# A nanobody against a Hymenobacter colicin immunity domain-containing protein

Target, the colicin immunity domain-containing protein: MNEANYRPIIEAYLGQQLSVDAYITAFMRQWKNDRDAQQPTSQQTTSDTLFARMMDRLFTSCDCYDENPEGPVGISESTLRDEVALFHPILWD

Starting nanobody (VHH): QVQLQESGGGLVQAGGSLRLSCAASGGILSVFDVGWFRQAPGKEREFVAASSWNGGSTYYADSVRGRFTISRDNAKNTVYLEMNSLKPEDTAVYYCAASVHPIDPDTDLEDIEFWGQGTQVTVSS

Computed backbone of the complex, before any changes:
């Protein structure tokens, strides 16, 4: 199930049990696995869910992460962590 | 931090069976690839078995294929190694391992994030 696959990753990161690099690895791995399992054969309606859109946003933030952000591209870990922390209660509270 | 604790080791006669357990605390094993490694005296630590984070793949060293079975119980946050038809050459300290990176026969041991303390398995002839 899509939420059950992401919740442990997000909560482990917020609970400081994963480094930012381990979080990014686990999150992007799950996201790519879900994308690759979702072949366009018939039904695409589940890709429009609020949950799916929020995971797409977090994937983009993982992709933009830069340990040493310079210029207009790249986000810091504090920005990434704050975003994950904002999403958690929306999803599971 | 994730902590791994092995149990179930001991002394067994050749041809016997043991079941190793590895319980995790401080984190959820379903986030990780998990595996078992072993180290005999005077030898390097070697790969035994692994189970991918999503359950899609399992790997076994050639020396244990058909005799050992890795499994996990995410509800109990535990991974198991069922060892059957044990041989004296299986004598080693067995280590549980967890990583967000793949664990397979080609894995560099330095890339593994979490190790257990090890449990001794001794197979007498």
């Amino acid at each position: 199930m899509n939420e059950a696959n992401y919740r442990p990753i997000i909560e482990a990161y917020l609970g400081q049990q994963l480094s930012v690099d381990a979080y990014i690895t686990a999150f992007m791995r799950q996201w790519k696995n879900d994308r690759d399992a979702q072949q366009p054969t018939s039904q695409q309606t589940t890709s429009d869910t609020l949950f799916a859109r929020m995971m797409d946003r977090l994937f983009t933030s993982c992709d933009c992460y830069d340990e040493n952000p310079e210029g207009p591209v790249g986000i810091s870990e504090s920005t990434l962590r704050d975003e994950v922390a904002l999403f958690h209660p929306i999803l599971w509270d | 931090q994730v902590q791994l604790q092995e149990s179930g080791g001991g002394l067994v006669q050749a041809g016997g069976s043991l079941r190793l357990s590895c319980a995790a605390s401080g984190g959820i094993l379903s986030v990780f690839d998990v595996g078992w490694f072993r180290q005999a005296p005077g030898k390097e630590r070697e790969f035994v078995a692994a189970s991918s984070w999503n359950g899609g793949s399992t790997y076994y060293a050639d020396s244990v294929r058909g005799r050992f079975t890795i499994s996990r119980d995410n509800a109990k946050n535990t991974v198991y190694l069922e060892m059957n038809s044990l041989k004296p050459e299986d004598t080693a300290v067995y280590y549980c391992a967890a990583s967000v990176h793949p664990i397979d026969p080609d894995t560099d041991l330095e890339d593994i994030e979490f190790w257990g303390q090890g449990t001794q398995v001794t197979v007498s002839s």

The site comprised the target's helical residues N5, P8, I9, A12, A22, T25, A26, R29 and Q30, with Q17 and L18 in a loop. Numbering is sequential along each chain, not by an antibody scheme. All structures and binding effects described here are computed predictions, not measurements.

In the starting design, CDR1 placed V31 against target P8 and I9, and F32 against target L18. W53 in CDR2 lay on target R29, Q30 and N33. In CDR3, V100 rested on target A22 and T25, and H101 on T25. The backbones of binder V31 and V100 both hydrogen-bonded to target R29.

Each candidate was made from the reference, the best design so far, and compared with it. Changes always refer to the nanobody.

## The loops along the target's helices

The first candidate, G26→K + V100→L, underperformed the starting design in silico. It had no reliable pose, so its contacts could not be read. G26 in CDR1 had only grazed target Q17, whereas V100 had sat against target A22 and T25. A longer leucine may have crowded that surface, though the lysine could also have contributed.

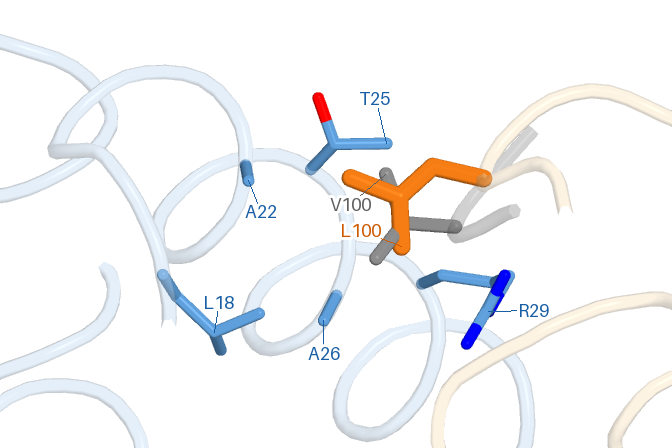
V100→L beside target L18, A22, T25, A26 and R29, with the old side chain in gray, the new one in orange and target residues in blue. Only one of the repeated predictions is pictured each time, with dashes for its possible hydrogen bonds; the text follows the consensus of the predictions, so the two can differ.

I28→V + S30→G performed on a par with the reference. Neither CDR1 residue had held a lasting contact with the target. V28 now leaned on target P8 and G30 stayed clear, but the added nonpolar contact brought no evident benefit.

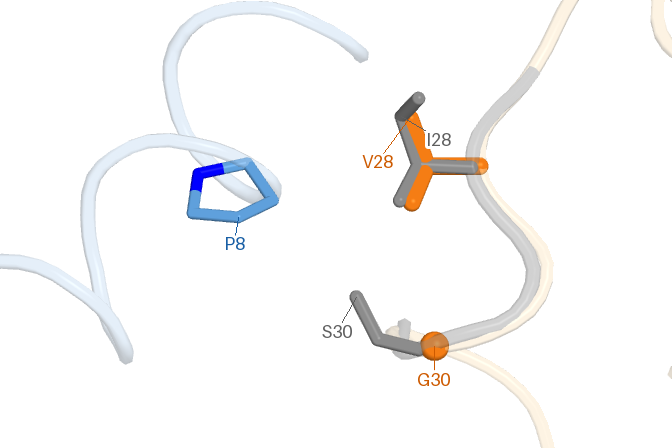
I28→V and S30→G with target P8.

With G26→N + I28→H + E113→D, performance was again essentially unchanged. N26 brushed target Q17 as glycine had, and H28 found no stable partner. In CDR3, the shorter D113 gave up a faint contact with target A22. All three positions appeared peripheral in this pose.

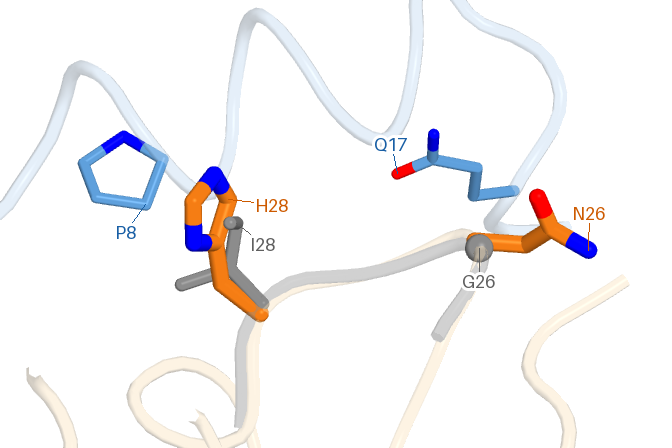
G26→N and I28→H with target P8 and Q17.

H101→E + L109→P, both in CDR3, also matched the reference. Glutamate only skimmed target T25, where the histidine had rested, and position 109 stayed off the target. The histidine's contact therefore seemed dispensable.

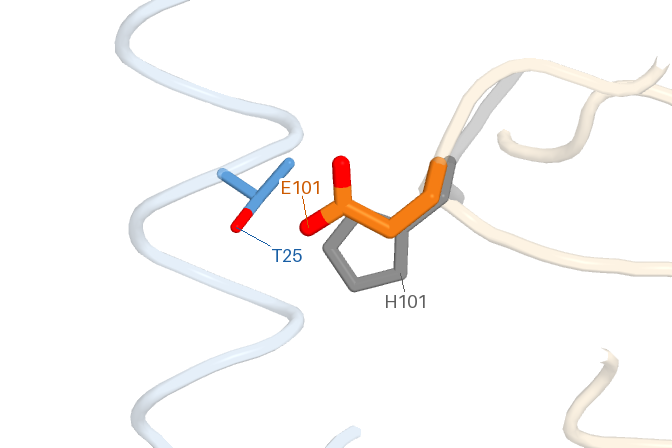
H101→E next to target T25.

The candidate F32→K + V100→P underperformed in silico and could not be docked with confidence. Lysine put a charge where the F32 ring had covered target L18. Proline, which restricts the backbone, replaced a valine whose backbone had bonded to target R29. Either could explain the result.

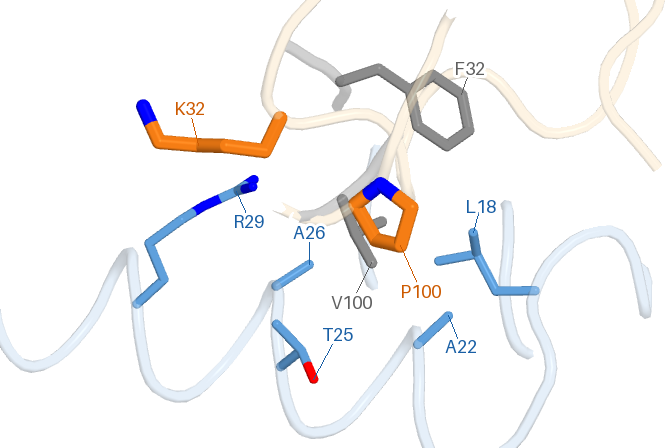
V100→P and F32→K in an overlay with target L18, A22, T25, A26 and R29.

G26→Y + G27→S + V31→L came out level with the reference. Y26 settled against target Q17, S27 lost the glycine's light touch there, and binder Q1 gained a backbone hydrogen bond to Q17. L31 kept the valine's contacts with target P8, I9 and R29, as suits an exchange of similar hydrophobic residues.

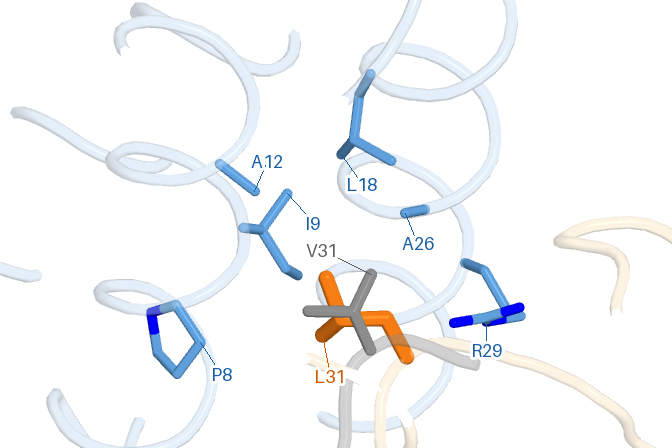
V31→L among target P8, I9, A12, L18, A26 and R29.

G26→N + W53→D + F114→N underperformed in silico, leaving no dependable pose. N26 had been tolerated earlier, and F114 in CDR3 had no regular target contact. Suspicion thus fell mainly on W53, whose broad ring had covered target R29, Q30 and N33. A small aspartate could not offer that surface, although its charge complements arginine.

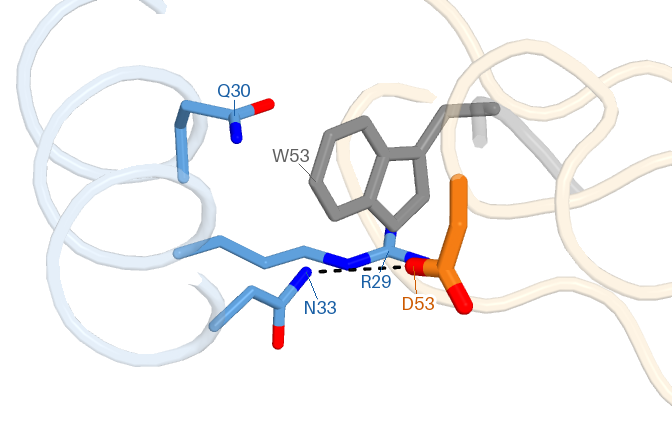
W53→D with target R29, Q30 and N33.

## CDR1 and CDR3 around target P8, L18 and R29

G26→S + I28→A outperformed the starting design in silico and became the reference. S26 grazed target Q17 as before, and A28 came lightly against target P8 and Q17. Such faint contacts did not explain the gain, and neither change was tested alone.

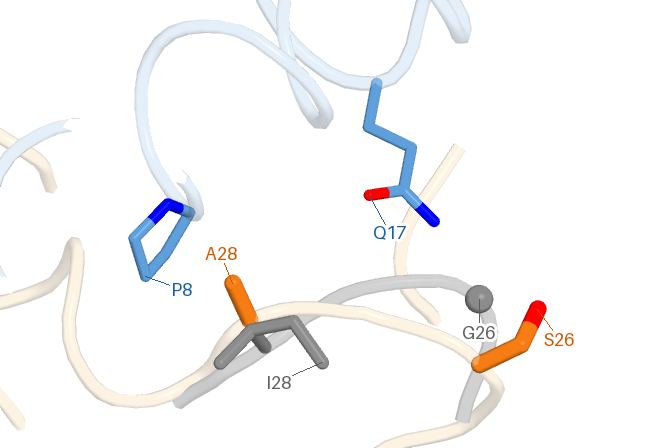
I28→A and G26→S with target P8 and Q17.

S30→K + V100→L underperformed this reference by a wide margin in silico. No trustworthy pose emerged. S30 had been at the fringe of target P8, while V100 still sat on target A22 and T25. Leucine at 100 had now fared poorly with different partners, which suggested a tight space without proving it.

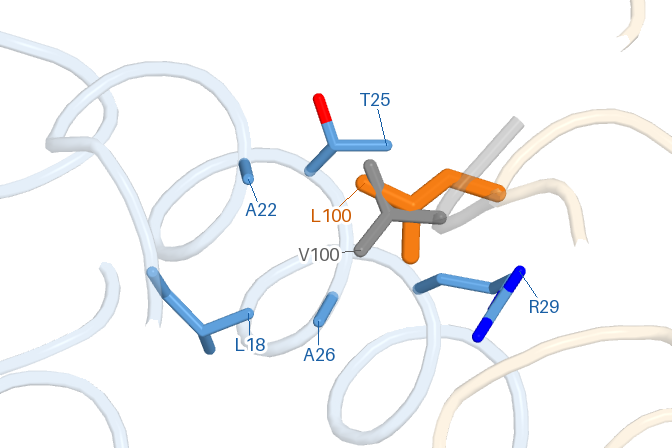
V100→L with target L18, A22, T25, A26 and R29.

A28→I + V31→N + E113→N greatly outperformed the reference in silico and replaced it, with S26 carried forward. The pose shifted. Where V31 had lain on target P8 and I9, N31 lay against target A26, R29 and Q30. It kept the backbone bond to R29 and added hydrogen bonds to Q30, including its backbone, as an amide that both donates and accepts can do. The restored I28 took over the nonpolar P8 and I9 patch. N113 nestled against target L18, whereas the charged E113 had only brushed A22.

Elsewhere, binder S26 met target P8, binder Q1 lay against target Q17, and the backbone of binder V2 hydrogen-bonded to Q17. W53 left target Q30 and N33 but stayed on R29. The gain belonged to the three changes together.

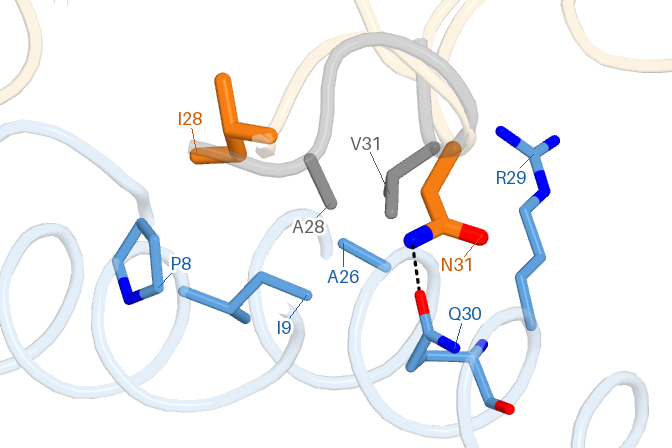
V31→N and A28→I in an overlay with target P8, I9, A26, R29 and Q30.

S26→L + W53→D fell far short of the new reference in silico. L26 made only glancing contact with target P8, and binder I28 lost its hold on P8 too. D53 kept no stable contact with target R29, so the opposite charges did not replace the ring's packing. Bulk at 26 and loss of the tryptophan were both plausible causes.

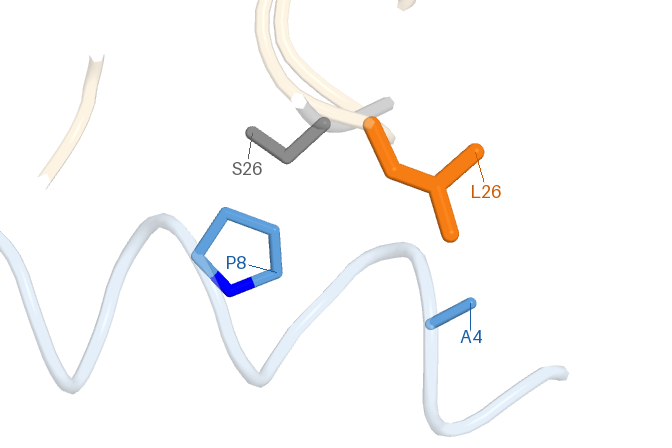
S26→L with target A4 and P8.

## Interface margins and the contacts between them

S30→D + H101→D made no appreciable difference. Position 30 traded a faint contact with target Q30 for one with target N5. H101 had already left the target in this pose, and D101 stayed away as well, so neither new charge was closely engaged.

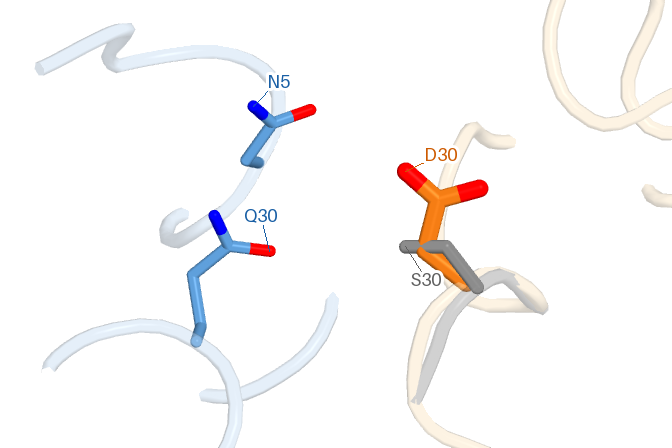
S30→D with target N5 and Q30.

The candidate L29→F + D111→G kept pace with the reference. Neither the CDR1 nor the CDR3 position engaged the target, before or after. Neighboring I28 lost its contact with target I9 at no evident cost.

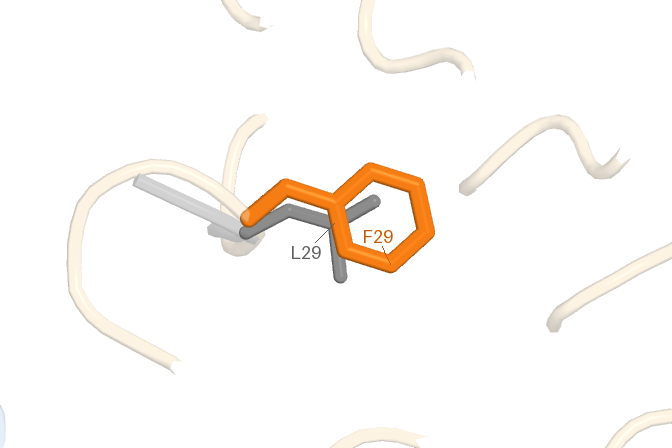
L29→F, with no target residue near enough to draw.

I28→V + N31→I + N113→E underperformed heavily in silico. The pose moved back toward the earlier arrangement. I31 lay on target I9 and L18 and kept the backbone bond to R29, but lost the hydrogen bonds to Q30, which a hydrocarbon side chain cannot make. V28 slid from target P8 and I9 to the edge of A12 and Q17, and E113 withdrew from target L18 to graze A22.

Binder Q1, V2 and S26 lost their contacts, while W53 returned to target Q30 and N33. This supported the idea that positions 28, 31 and 113 jointly set the pose, without separating their roles.

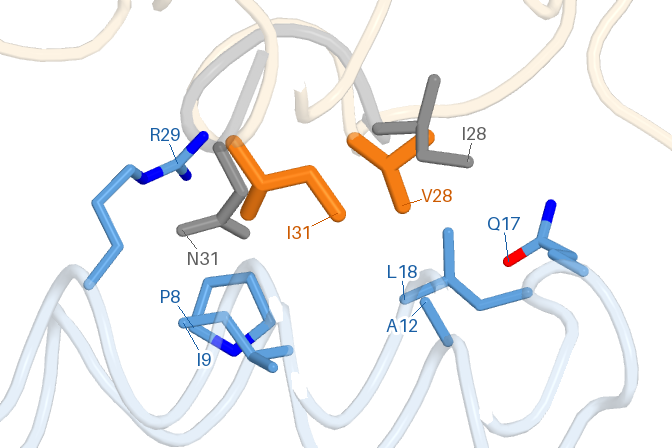
N31→I and I28→V in an overlay with target P8, I9, A12, Q17, L18 and R29.

I28→E + N113→G also underperformed by a large margin in silico, and its placement on the target was uncertain. Glutamate brought a charge to the position that had covered target P8 and I9, and glycine removed the side chain beside target L18. N31 was still present, so it was evidently not enough by itself.

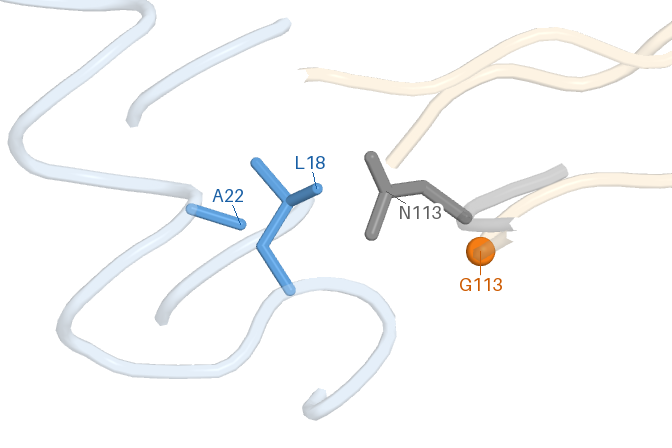
N113→G in an overlay with target L18 and A22.

L29→F + P102→E neither outperformed nor underperformed the reference. Position 29 and position 102 in CDR3 both remained off the target. I28 again lost target I9, hinting that F29 nudged its neighbor and that this one contact could be spared.

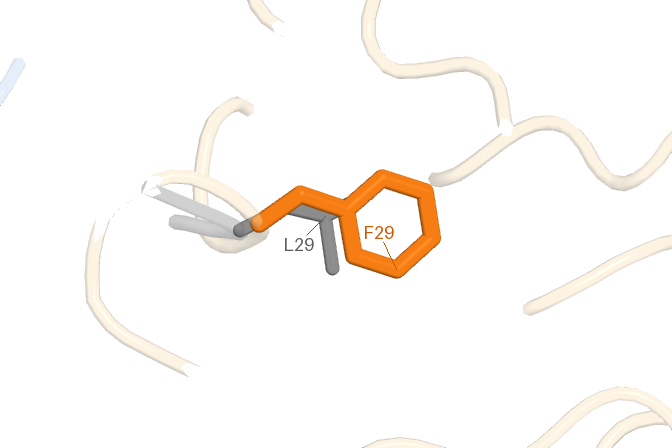
L29→F, shown without target residues because none lies close.

In silico, I28→V + W53→Y + F114→Y underperformed the reference severely. These conservative changes left no convincing pose. Valine shortened the side chain on target P8 and I9, and tyrosine offered target R29 a smaller ring. F114, which in the reference lay against target Q17 and L18, acquired a hydroxyl that may have fitted poorly. The loss could not be assigned to any one change.

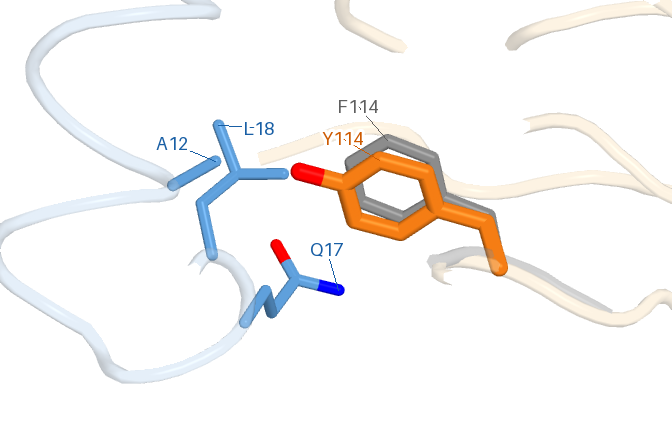
F114→Y in an overlay with target A12, Q17 and L18.

S30→D + D111→G performed much like the reference. D30 again skimmed target N5 in place of Q30, and position 111 stayed out of contact, consistent with both lying outside the core of the interface.

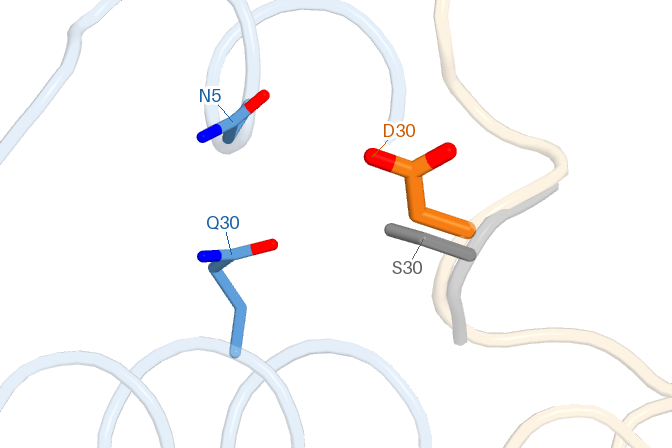
S30→D beside target N5 and Q30.

## The resulting design

The best design came from the tenth candidate and differed from the start by G26→S + V31→N + E113→N. It far outperformed the starting nanobody in silico, although its predicted interface was only moderately confident.

Final nanobody: QVQLQESGGGLVQAGGSLRLSCAASSGILSNFDVGWFRQAPGKEREFVAASSWNGGSTYYADSVRGRFTISRDNAKNTVYLEMNSLKPEDTAVYYCAASVHPIDPDTDLEDINFWGQGTQVTVSS

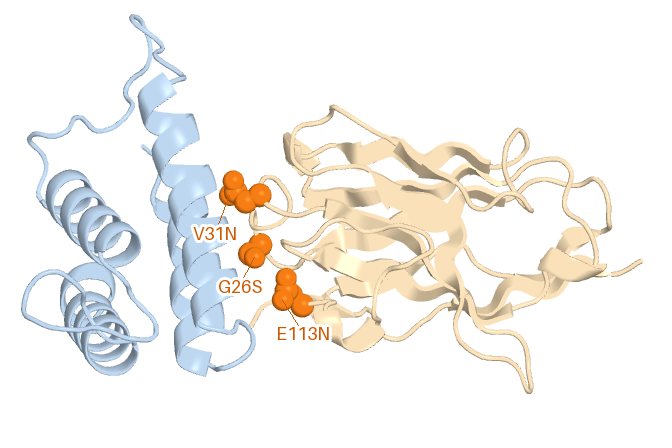
The whole final complex, with the target in pale blue, the binder in pale orange and side chains that differ from the start as orange spheres.

## What this target wants from a binder

The predictions favored a CDR1 that matched both the nonpolar and polar parts of the site: a small serine at 26 beside target P8, isoleucine at 28 over target P8 and I9, and asparagine at 31 bonding to target Q30. Around target L18, they favored phenylalanines at 32 and 114 and a neutral asparagine at 113, with the nanobody's N-terminus against target Q17. Target R29 was held by the W53 ring and the backbones of N31 and V100, with the compact valine fitting against target A22 and T25.

The changes to avoid, on these predictions, were leucine or proline at 100, aspartate or tyrosine at 53, and a charge at 32. In the final pose, they also included leucine at 26, valine or glutamate at 28, isoleucine at 31, glutamate or glycine at 113, and tyrosine at 114. Each was tested only alongside other changes, so these are cautions about combinations. Binder positions 29, 101, 102, 109 and 111 tolerated the substitutions tried, as did 30 with glycine or aspartate, but none of these improved predicted binding.